# A nanobody against a Chloroflexota retroviral aspartyl protease

The surface this nanobody covers on its target, a retroviral aspartyl protease from Chloroflexota, takes in a loop, neighbouring strands and the end of a helix, with acidic residues along one side. All structures and binding effects here are computed estimates, untested by experiment.

Target sequence: MGTFTVSLTVGNLETGATETVNALVDTGATYSMIPASVLERIGITPTRSRRLRIASGERVERQTALAFFETEGYEGEARVVFGPEGLYLLGATALEDMLLVVDPVSKRLVPEESLLT

Starting nanobody: QVQLQESGGGLVQPGGSLRLSCAASGDFSSDYAMGWYRQAPGHQRELVAVKNSEGLTHYTESVKGRFTISRDNARKMVYLQMNSLKPEDTAVYYCNANNFLYRGRRVRLDAYWGQGTQVTVSS

Numbering runs sequentially along each chain rather than following an antibody scheme. Each step makes one or two swaps in the template, the best nanobody so far, and is judged against it.

## CDR2 and CDR3 across the target's surface

How is R106F predicted to affect binding? It impairs it. The binder's R106 lies against target E75 and forms a salt bridge with target D97. Phenylalanine has no charge to offer these acids, which probably explains the loss. The variant has no reliable modelled placement, so its own contacts are unknown.

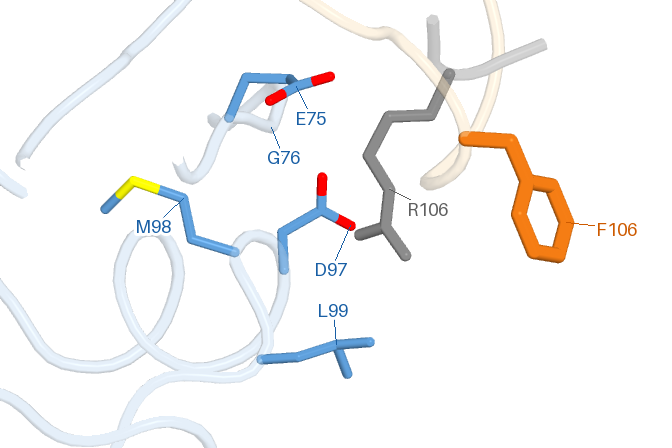
R106F near target E75, D97 and L99, with the old side chain gray, the new one orange and target residues blue. These views use one predicted model apiece and draw its polar contacts as dashes; the discussion ignores those that don't recur across predictions.

Is H58W/R108Y an upgrade? No, a predicted downgrade. The binder's H58 hydrogen-bonds to the backbone of target R41 and rests on I42 and G43, while its R108 bonds with target G73 and E75. Tryptophan may crowd the helix end, but the variant's position is uncertain and either swap could be responsible.

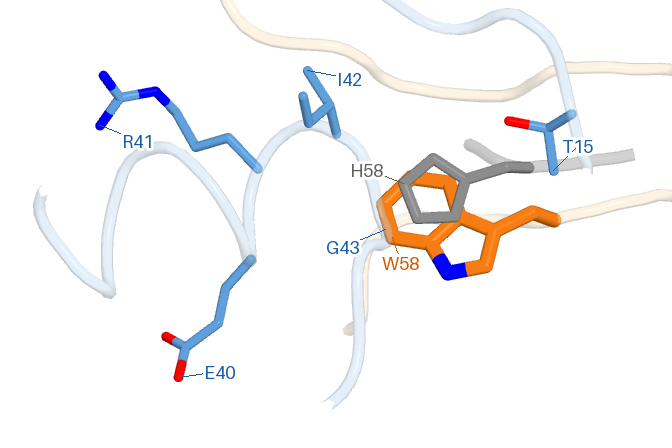
H58W beside target R41, I42 and G43.

Does V50E/V107N bind less or more avidly than the template? Less avidly, by prediction, and with no dependable pose. The binder's V50 sits against target T15 and A17, whereas its V107 only grazes target E75. Burying a charge at position 50 is a plausible cost, though neither swap is tried alone.

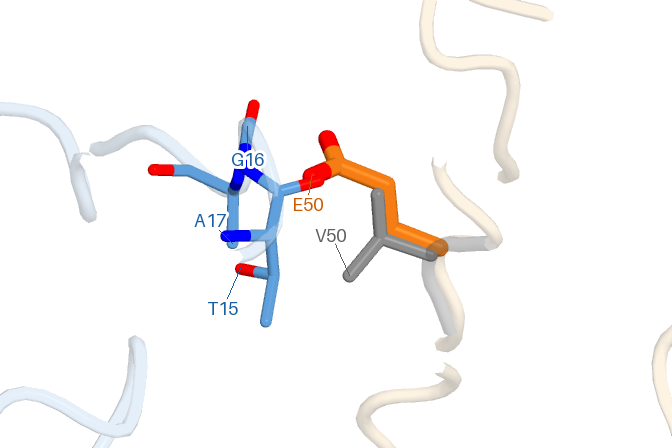
V50E near target T15, G16 and A17, with the variant laid onto the earlier pose.

Does F100R/L101E gain or lose affinity? It loses predicted affinity. The binder's F100 covers target G16, T18 and F68, and its L101 meets target L13, E14 and G16. Charged replacements probably suit this partly nonpolar patch poorly, and the variant finds no clear resting place.

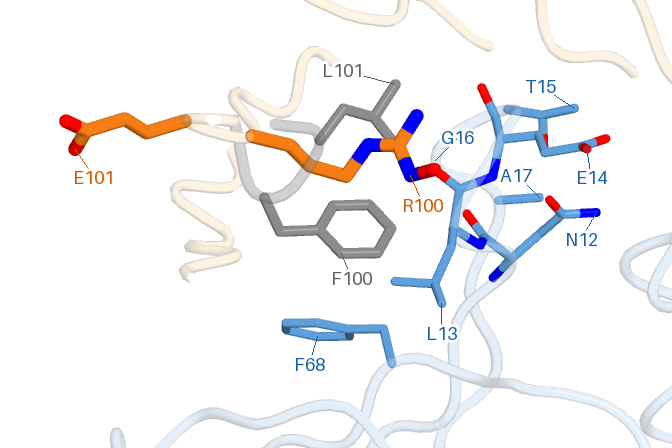
F100R/L101E near target L13, E14, G16 and F68.

Does V50T/F100P tend to improve or spoil binding? It tends to spoil modelled binding, leaving the pose unresolved. Threonine brings a hydroxyl to where valine meets target T15 and A17. Proline removes the ring beside target F68 and constrains CDR3's backbone. Either could do the damage.

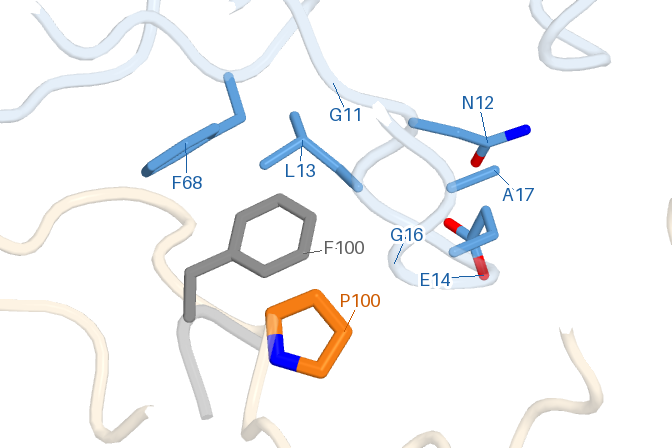
F100P near target L13, G16 and F68.

Is F100T/Y102E worse at binding than the template? Yes, it is computed to be worse, with no trustworthy placement. The binder's Y102 has no lasting contact to lose here, although glutamate adds negative charge near an acidic surface. Threonine also offers target G16 and F68 less nonpolar surface than phenylalanine does.

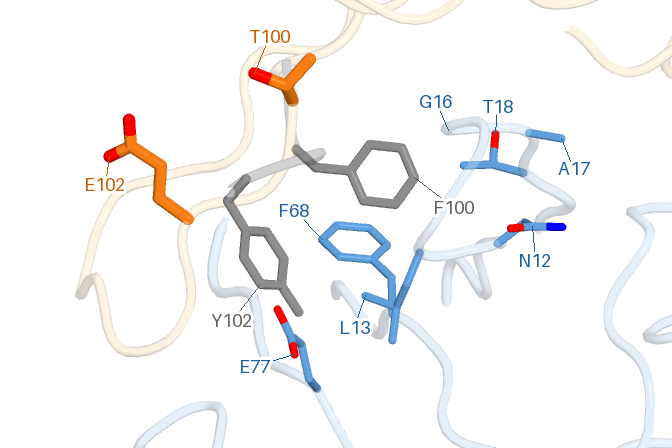
F100T/Y102E near target G16, T18, F68 and E77.

What does A111P do to binding? Predicted binding is essentially unchanged. Neither residue keeps contact with the target. The binder's F100 slips off target T18 and its L101 off target L13 and G16, at no apparent cost. The swap is not kept.

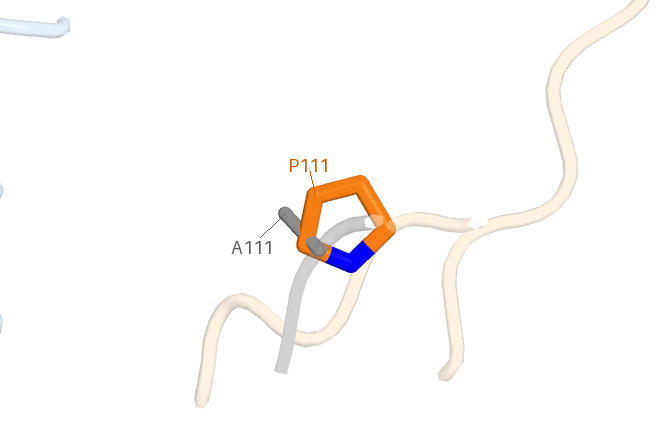
A111P, with no target residue close enough to be drawn.

Is F100S/V107Y an upgrade? No, it is modelled as a downgrade, and its pose is unsettled. Small, polar serine is unlikely to replace the ring's packing on target G16, T18 and F68, though the bulky tyrosine near target E75 may share the blame. The starting nanobody remains the template.

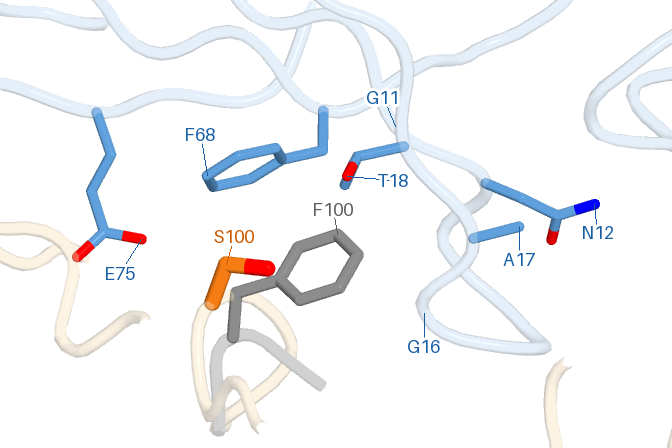
F100S near target G16, T18 and F68.

## CDR1 and the end of CDR3

Does F28Y/D110N bind less or more avidly? It is predicted to bind more avidly and becomes the template. Neither position holds a steady contact before or after, so contacts do not explain the gain. Removing a negative charge may help against an acidic target, but that is conjecture.

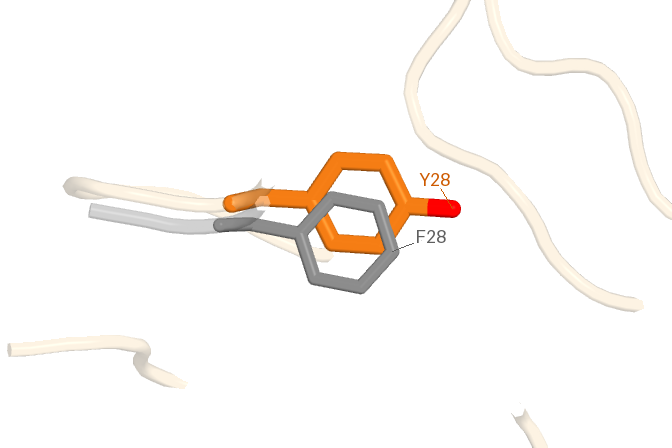
F28Y, with no target residue close enough to be drawn.

Does S29T/L109R gain or lose affinity? It gains computed affinity, and both swaps carry forward. The binder's L109 lies on target F68 and E75. Arginine gives up F68, stays against E75 and forms salt bridges with E75 and E77. Position 29 makes no steady contact either way, so charge pairing is an appealing explanation, though it is not isolated.

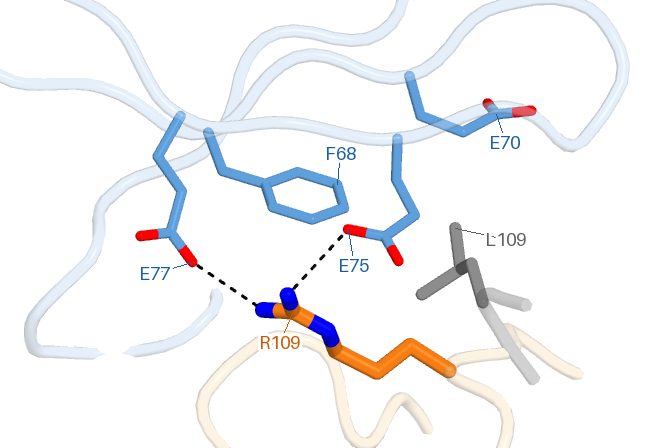
L109R near target F68, E75 and E77.

## CDR2 and CDR3 around the target's L13–G16 stretch

Does N52L/L56N tend to improve or spoil binding? It spoils predicted binding badly, and no convincing pose remains. The binder's N52 hydrogen-bonds to the backbone of target E14 and touches T15, while its L56 rests on both. Exchanging them removes the bonding amide from one site and the nonpolar cover from the other, so their arrangement probably matters.

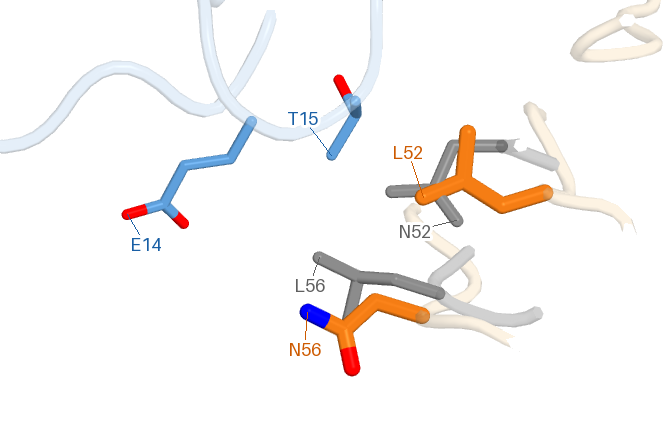
N52L/L56N beside target E14 and T15.

Is F100I/R109N worse at binding than the template? No, it is modelled as about equivalent and is not kept. Isoleucine retains target F68 and meets G16 in place of T18. Asparagine loses the salt bridges to target E75 and E77 and makes no steady contact. Either those bridges add little, or isoleucine offsets their loss.

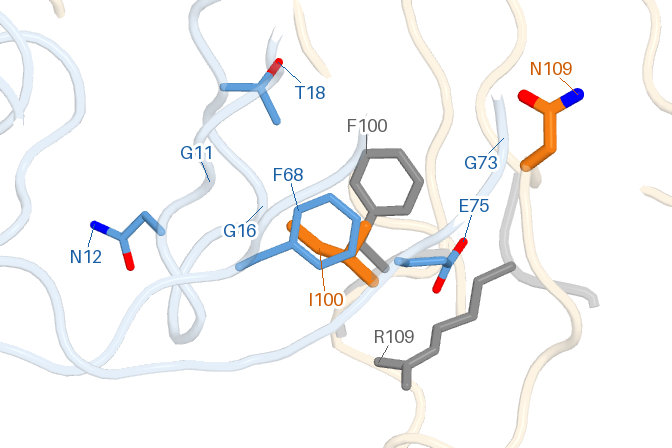
F100I/R109N near target G16, T18, F68 and E75.

How does V50R/N98A affect binding? Predicted binding is severely impaired, and the variant cannot be placed reliably. Long, charged arginine replaces the compact valine against target T15 and A17, while alanine cannot make N98's side-chain hydrogen bond to the backbone of target G16. Both crowding and the missing bond may contribute.

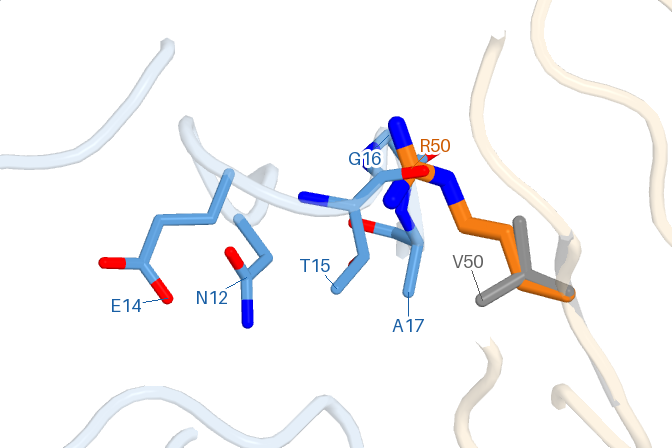
V50R near target T15, G16 and A17, with the variant laid onto the earlier pose.

Is N99R an upgrade? Yes, a large predicted upgrade, and it becomes the template. Position 99 has no steady target contact in either form, but the pose shifts. The binder's Q44 gains a hydrogen bond to the backbone of target T20, its F100 moves from target T18 to L13, and its N98 now rests on target G16 instead of bonding to it. Framework Y37 also loses a hydrogen bond to target T18. The benefit seems indirect, perhaps arising from loop shape or overall charge.

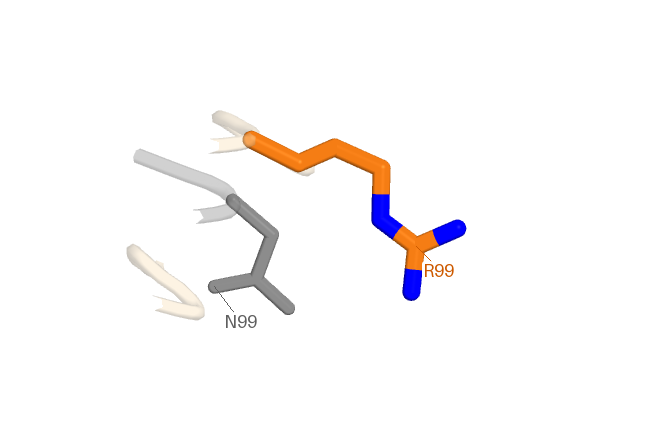
N99R, with no target residue close enough to be drawn.

## CDR3 along the target's F68–E77 strands

Does F100W/Y102L bind less or more avidly? Less avidly, according to the prediction. Tryptophan keeps the packing on target L13, G16 and F68 and adds a hydrogen bond to L13's backbone, while the binder's V107 gains contact with target E77. Leucine, however, loses the hydrogen bond that Y102 makes to E77 in this template. That loss may outweigh the additions, or tryptophan may be too large.

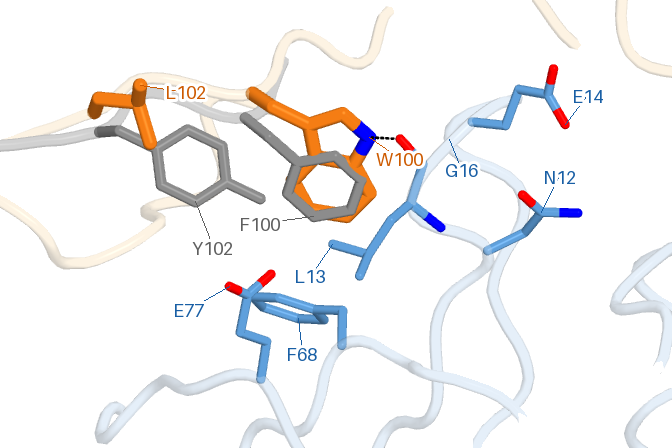
F100W/Y102L near target L13, G16, F68 and E77.

Does F100I/R108H gain or lose affinity? It gains predicted affinity and becomes the template. Isoleucine stays on target L13 and G16 but releases F68. Histidine trades a salt bridge with target E75 for a hydrogen bond and packing. The binder's N98 now bonds to the backbone of target T15, and its R109 bonds to the backbone of target G16 and touches T18. The smaller residues may let CDR3 settle closer.

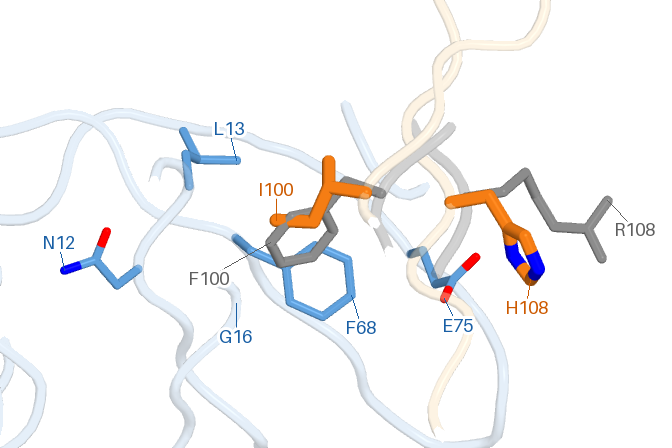
F100I/R108H near target L13, G16, F68 and E75.

Does H108R tend to improve or spoil binding? It seems to do neither in the model, so histidine stays. Arginine restores the salt bridge with target E75 in place of histidine's hydrogen bond and packing. Since undoing R108H changes so little, F100I probably supplies most of the previous step's gain.

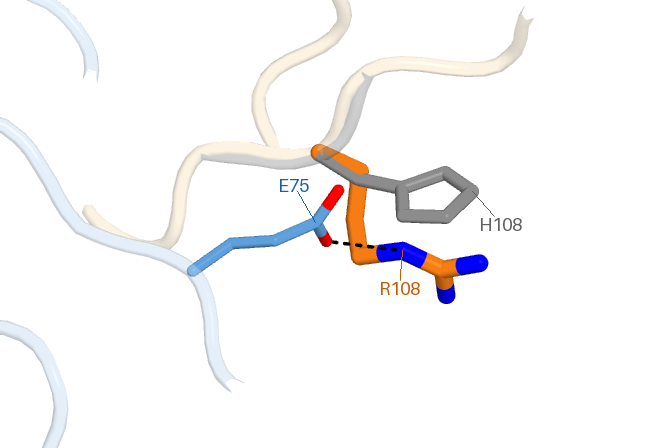
H108R beside target E75.

## The whole interface

The best design carries F28Y/S29T/N99R/F100I/R108H/L109R/D110N. It is predicted to bind far better than the start, with a confidently modelled interface.

Final nanobody: QVQLQESGGGLVQPGGSLRLSCAASGDYTSDYAMGWYRQAPGHQRELVAVKNSEGLTHYTESVKGRFTISRDNARKMVYLQMNSLKPEDTAVYYCNANRILYRGRRVHRNAYWGQGTQVTVSS

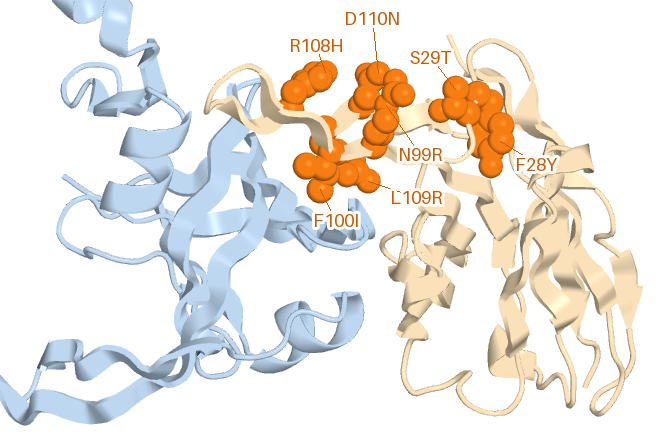
The final complex, with the target pale blue, the binder pale orange and side chains that differ from the start as orange spheres.

Around the target's L13–A17 stretch, the predictions favor nonpolar packing interspersed with hydrogen bonds to the backbone. The binder's V50, L56 and I100 provide the packing, and its N52 and N98 the bonds. Framework Y37 and Q44 bond to the backbone of target T18 and T20, while the binder's L47 and H58 cover target I42 at the helix end.

Along the acidic side, the predictions favor positive or hydrogen-bonding side chains: R106 near target D97, Y102 at target E77, and histidine or arginine at 108 for target E75. The binder's R109 ends up reaching target G16, T18 and F68, so its role extends beyond charge pairing. Arginine at 99 is strongly favored despite making no steady contact.

The predictions argue against phenylalanine at binder position 106. On the weaker evidence of paired swaps, they also discourage charged or polar residues at 50 and 100, proline at 100, and exchanging N52 with L56.